# Minibinder design against a DUF934 protein

The target is a DUF934 domain-containing protein from Alphaproteobacteria, possibly a single domain of it. All structures and binding effects here are computer predictions, not measurements.

Target sequence: MQAANRHTLWKDGGFIADPFHEWTEESNPANAAYKHVPLPVFLANRDAFLASQHPLGLLVVPGDRIEDVAGDLGRFASIAIKFPAFSDGRGYSTARLVSQRYQYANEIRAIGDVLQDQIPLMRRCGFNAFVVTHEPTRQALIENRLPEVALFYQPVGVTEVPVGTRPFLRRVS

Starting minibinder, 76 residues: MSRRIRERIRIIRLILSIIERIVDILFDLIQEAEEEGDEEEEEELEEDEDALWNTHAELRQLLRRLEREQRRHHHQ

The target's site is mostly helical and rich in arginine (Arg90, Arg96, Arg101, Arg124). It also offers a largely nonpolar patch (Gly89, Tyr92, Leu121, Cys125), the loop residues Phe86 and Ser87, and the acidic Glu67 and Asp117. The binder meets it with helices 1 and 2. Each variant is built on and compared with the baseline, the best design so far.

## 1. E49R/R64H

E49R/R64H weakens predicted binding. In binder helix 2, Glu49 forms a salt bridge with target Arg96, and Arg64 rests against target Phe86 and Leu115. Putting arginine next to Arg96 could turn attraction into repulsion, but the variant has no reliable pose, and neither mutation can be singled out.

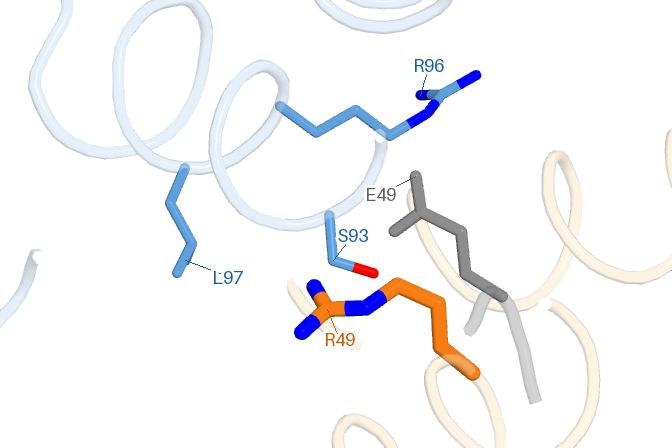
E49R near target Ser93, Arg96 and Leu97, with the old side chain gray, the new one orange and target residues blue. Only one of the repeated predictions is pictured each time, with dashes for its possible hydrogen bonds; the text counts only contacts that most of the models share.

## 2. D50N/R60H

The predicted effect of D50N/R60H is negative. On helix 2, binder Asp50 hydrogen-bonds to target Ser93, while binder Arg60 lies against target Phe86, hydrogen-bonds to Tyr92 and pairs with Asp117. Both replacements give up charge, and histidine also has less reach. The variant's placement is too uncertain to show which contacts survive.

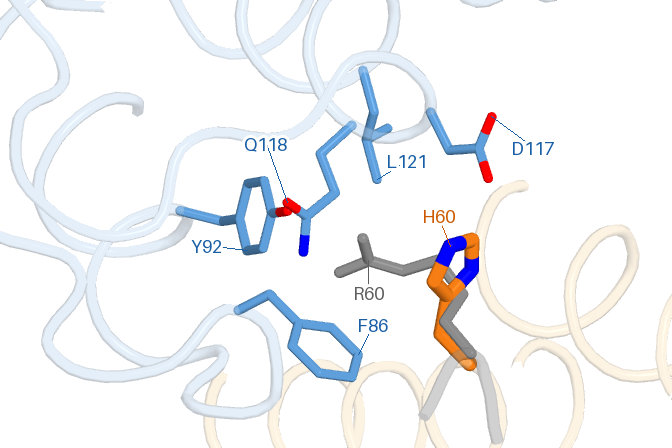
R60H with target Phe86, Tyr92 and Asp117.

## 3. Q31V/R64S

Q31V/R64S leaves predicted binding about the same. Binder Gln31, in helix 1, has no consistent partner, whereas Val31 leans on target Arg101. Binder Ser64 trades arginine's packing on target Phe86 and Leu115 for a hydrogen bond to Asp117. The pose moves, and target Arg96 swaps a salt bridge with binder Glu46 for one with Asp24. Gains and losses appear to cancel, and the baseline stays.

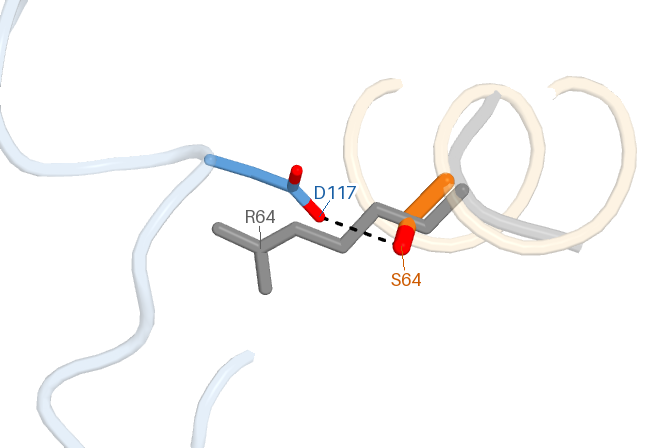
R64S beside target Asp117, with the old binder laid onto the new pose.

## 4. R60H

With R60H alone, predicted binding is weaker, and again no dependable pose emerges. Histidine is shorter than arginine and mostly neutral, so it probably cannot keep the links to target Phe86, Tyr92 and Asp117. This mutation could be enough to account for variant 2, leaving the effect of D50N unknown.

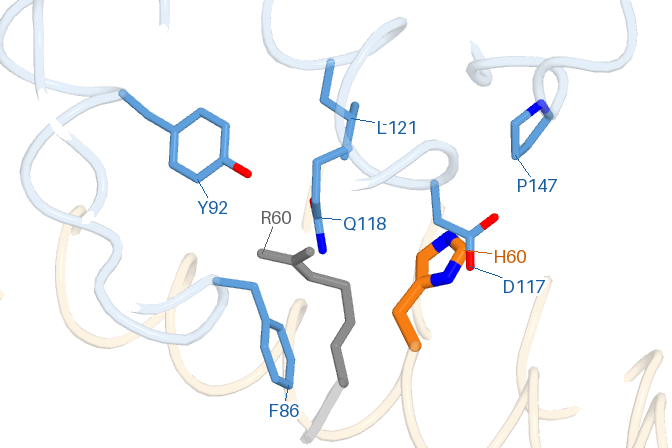
R60H among target Phe86, Tyr92, Asp117, Gln118 and Leu121.

## 5. D50E/R64L

D50E/R64L has a negative predicted effect. Glutamate keeps binder Asp50's charge, but its extra length may misalign the hydrogen bond to target Ser93. Leucine at binder position 64 could suit target Phe86 and Leu115, though it reaches less far than arginine. Without a trustworthy pose, the cause remains open.

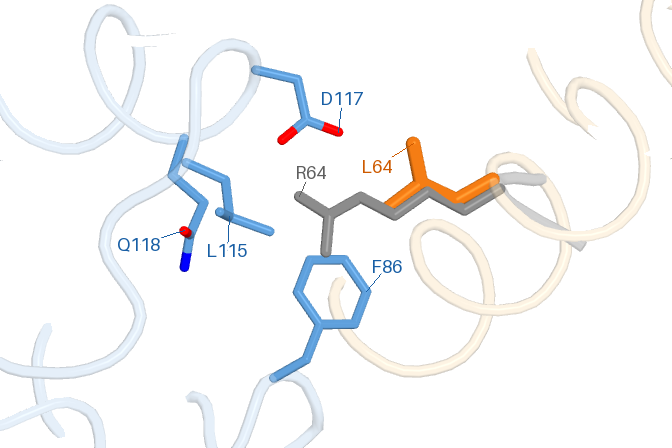
R64L near target Phe86 and Leu115, with the variant laid onto the earlier design's pose.

## 6. N54S/R60Q

Predicted binding is stronger with N54S/R60Q, which becomes the baseline. In helix 2, binder Asn54 hydrogen-bonds to the backbone of target Gly89, and the smaller Ser54 bonds to the backbone of Ser87 as well. Binder Gln60 gives up arginine's contacts and only grazes target Asp117 and Gln118.

The binder repositions, bringing its Asp50 against target Gly89 and Arg90 while losing contacts that include the salt bridge from its Asp24 to target Arg124. Serine may allow a closer fit to the loop, but the two mutations share the credit. Arg60 is evidently dispensable in this setting.

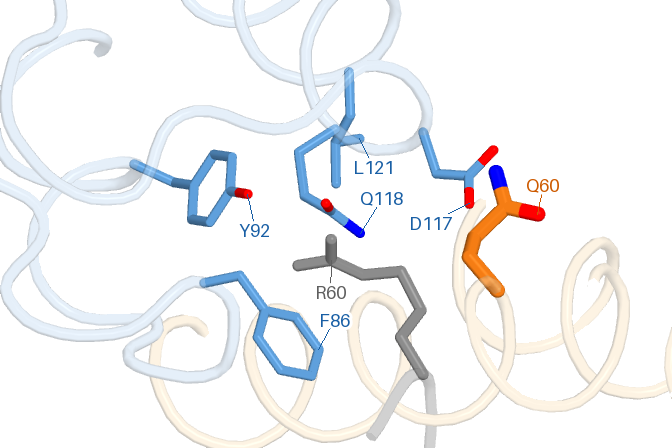
R60Q with target Phe86, Tyr92, Asp117 and Gln118.

## 7. E34Y

E34Y makes predicted binding much stronger and is carried forward. Binder Glu34, in helix 1, both packs against target Arg101 and forms a salt bridge with it. Tyrosine keeps only the packing, but an aromatic ring offers arginine a broad surface and possibly a cation–π interaction. The helix may also sit better overall, since binder Asp24 now pairs with target Arg96 and Arg124, and binder Glu20 returns to target Leu121.

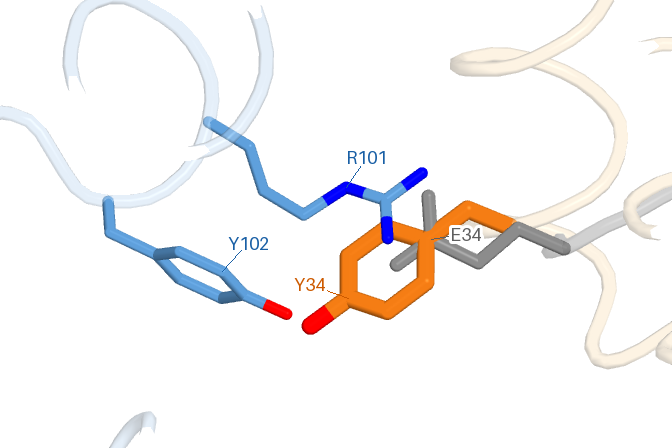
E34Y beside target Arg101 and Tyr102.

## 8. E20M/E46D

For E20M/E46D, the predicted effect is strongly negative. Met20, in binder helix 1, touches target Leu121 as glutamate does. Asp46, in helix 2, gains contact with target Ser93 and a salt bridge to Arg96, but still puts negative charge near Glu67. As the pose shifts, binder Asp24 loses target Arg96, binder Phe27 leaves target Gln100, and binder Gln31 loses its hydrogen bond to target Arg101. These helix 1 losses may outweigh the new salt bridge.

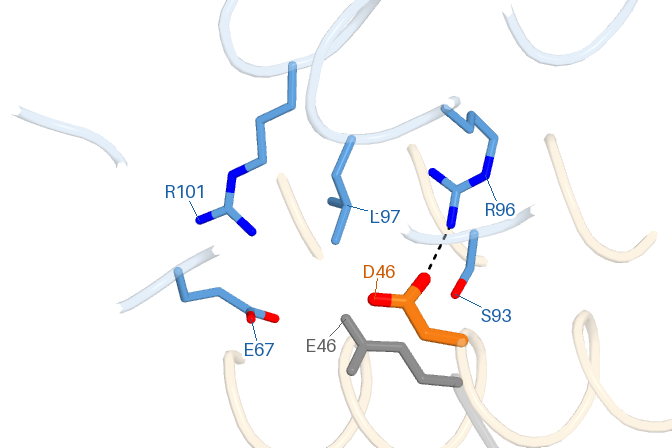
E46D with target Glu67, Ser93 and Arg96.

## 9. E46Y/E49I

E46Y/E49I gives much weaker predicted binding. Binder Tyr46 removes the like-charge pairing with target Glu67 and settles on Ser93 and Leu97. Binder Ile49, however, loses the salt bridge to target Arg96 and scarcely reaches Ser93. Removing Glu49 is a plausible cause, as in variant 1, although neither variant isolates it.

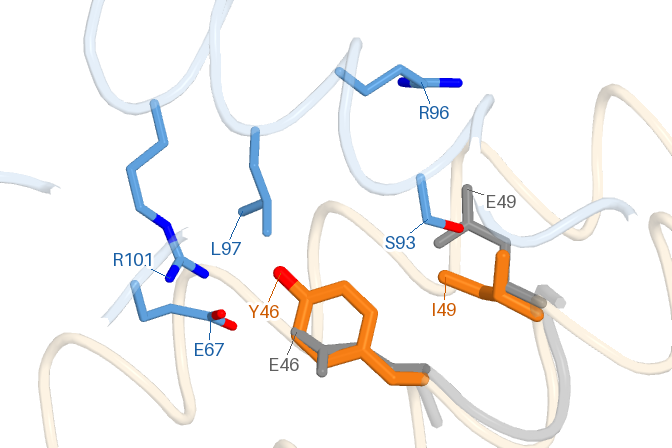
E46Y and E49I near target Glu67, Ser93, Arg96 and Leu97.

## 10. D24N/Q60K

Predicted binding is far weaker with D24N/Q60K. In helix 1, binder Asn24 replaces the salt bridges to target Arg96 and Arg124 with a hydrogen bond and packing to Arg124 alone. Binder Lys60 forms a salt bridge with target Asp117, where the baseline's Gln60 packs and bonds to the backbone. The pose changes, and binder Gln31 leaves target Arg101 for Gln100. Neutralizing an acid between arginines may cost more than lysine returns.

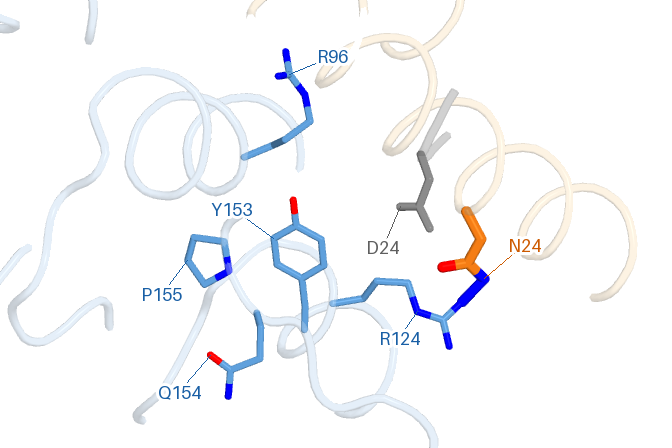
D24N with target Arg96 and Arg124.

## 11. F27D/E42W

F27D/E42W has a large negative predicted effect. Phe27, in binder helix 1, lies across target Arg96 and Gln100, whereas aspartate offers only a salt bridge to Arg96. In helix 2, binder Trp42 rests on target Glu67, removing a likely repulsion but also Glu42's salt bridge to target Arg101. Either the lost ring or the lost bridge could be responsible.

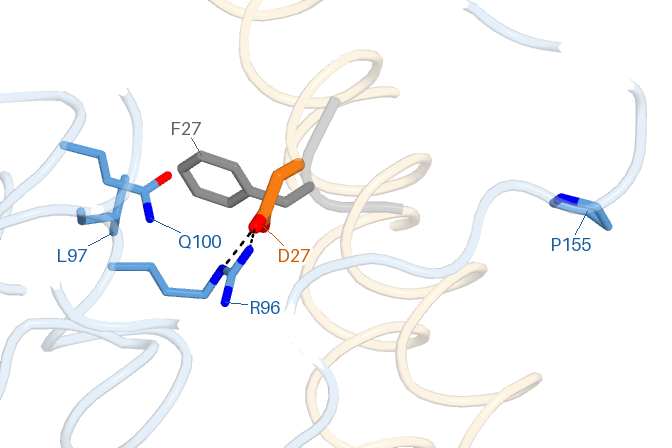
F27D near target Arg96 and Gln100.

## 12. F27I

On its own, F27I weakens predicted binding. Binder Ile27 still touches target Arg96 but no longer reaches Gln100. The binder shifts, detaching its Gln31 from target Arg101 and breaking its Asp24 salt bridge with target Arg96. Hydrophobicity alone seems insufficient here, and the flat ring may help position helix 1.

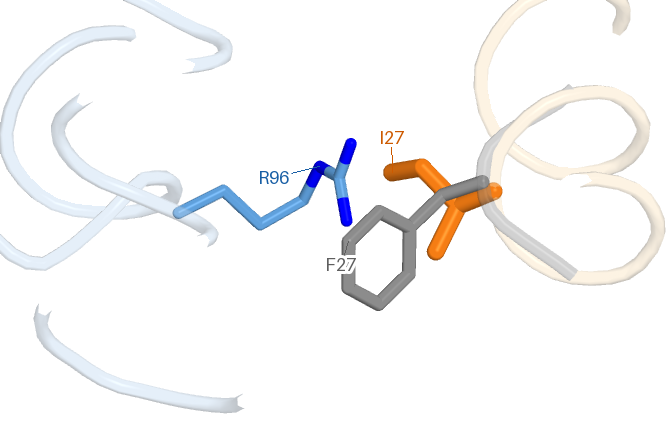
F27I beside target Arg96, with the old binder laid onto the new pose.

## 13. F27N/E42M

The predicted effect of F27N/E42M is strongly negative. Binder Asn27 touches and hydrogen-bonds to target Arg96 but misses Gln100. Binder Met42 merely brushes target Arg101, with no charge to pair with it. As in variant 11, the ring and the salt bridge disappear together, so their costs cannot be separated.

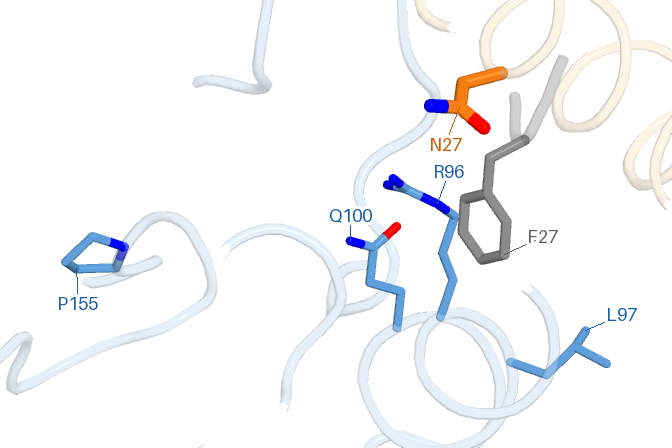
F27N with target Arg96 and Gln100.

## 14. Q31D

Q31D results in weaker predicted binding. In the baseline, binder Gln31 packs against target Arg101 and hydrogen-bonds to it. Aspartate has the complementary charge yet makes no lasting contact, perhaps because it is too short. The pose also moves, costing binder Asp24 its bridge to target Arg96 and binder Phe27 its contact with target Gln100.

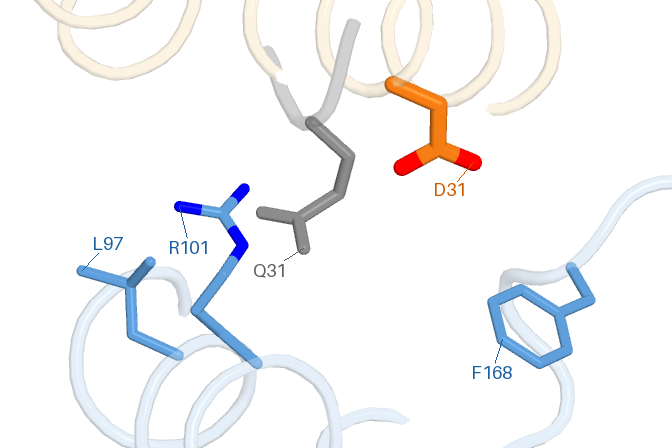
Q31D near target Leu97, Arg101 and Phe168.

## 15. E46Q/W53F

E46Q/W53F strengthens predicted binding, and both mutations enter the baseline. Binder Gln46 removes a negative charge near target Glu67 and only lightly touches Ser93 and Leu97. In helix 2, binder Phe53 keeps tryptophan's packing on target Gly89, Tyr92, Leu121 and Cys125 and adds Arg96. The backbone of binder Ala57 also gains a hydrogen bond to target Gln118. Reduced repulsion, a better fit for the smaller ring, or both may explain the gain.

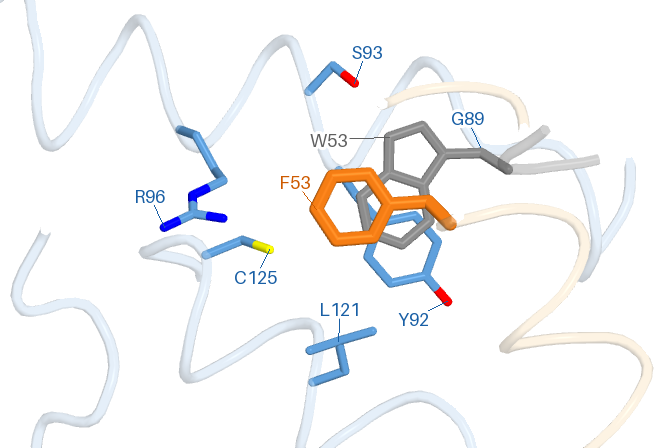
W53F among target Gly89, Tyr92, Arg96, Leu121 and Cys125.

## 16. F27M/D28A

With F27M/D28A, predicted binding is weaker. Binder Met27 stays on target Arg96 but loses Gln100, like the other replacements at this position. Next to it in helix 1, Ala28 touches target Val161, whereas Asp28 has no regular partner. Binder Gln31 also stops packing on target Arg101. The small new contact apparently cannot offset these losses.

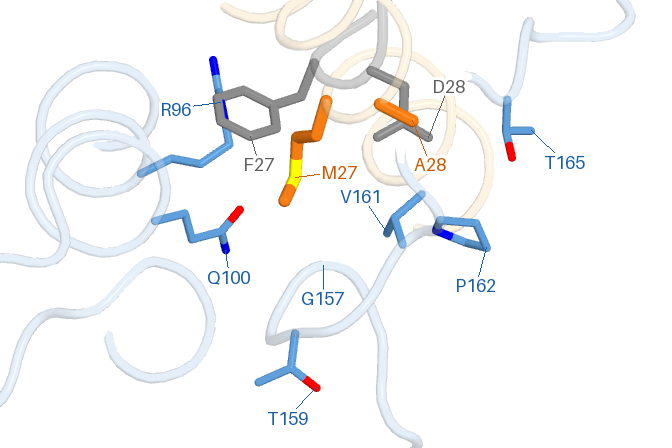
F27M and D28A with target Arg96, Gln100 and Val161.

## What the predictions favor

The best design is variant 15, carrying E34Y/E46Q/W53F/N54S/R60Q. Its modelled interface is confident, and its predicted binding is much stronger than that of the starting design.

Final sequence: MSRRIRERIRIIRLILSIIERIVDILFDLIQEAYEEGDEEEEEELQEDEDALFSTHAELQQLLRRLEREQRRHHHQ

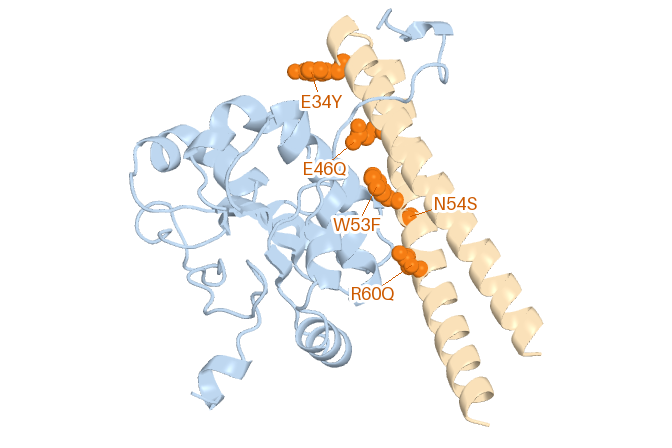
The final complex, with the target pale blue, the binder pale orange and side chains that differ from the start as orange spheres.

The predictions favor meeting this target's arginines with both aromatic rings and well-placed acids. On binder helix 1, Phe27 covers target Arg96 and Gln100, while Tyr34 and Gln31 engage target Arg101. Single mutations support all three choices. Binder Asp24 and Glu49 pair with target Arg96, and binder Glu42 with target Arg101. These acids look worth keeping, although each is changed only alongside another mutation.

On binder helix 2, the favored pattern is phenylalanine at 53 for the nonpolar patch, a small hydrogen-bonding residue at 54 for the target's loop backbone, and neutral glutamine at 46 and 60. This evidence also comes from paired mutations. In the final model, binder Asp50 bonds to target Ser93, and binder Gln61 and Arg64 hold target Asp117.

The predictions argue against nonaromatic residues at binder position 27, aspartate at 31 and, in the starting design, histidine at 60. They also discourage adding a salt bridge at the expense of helix 1's contacts with target Arg96, Gln100 and Arg101.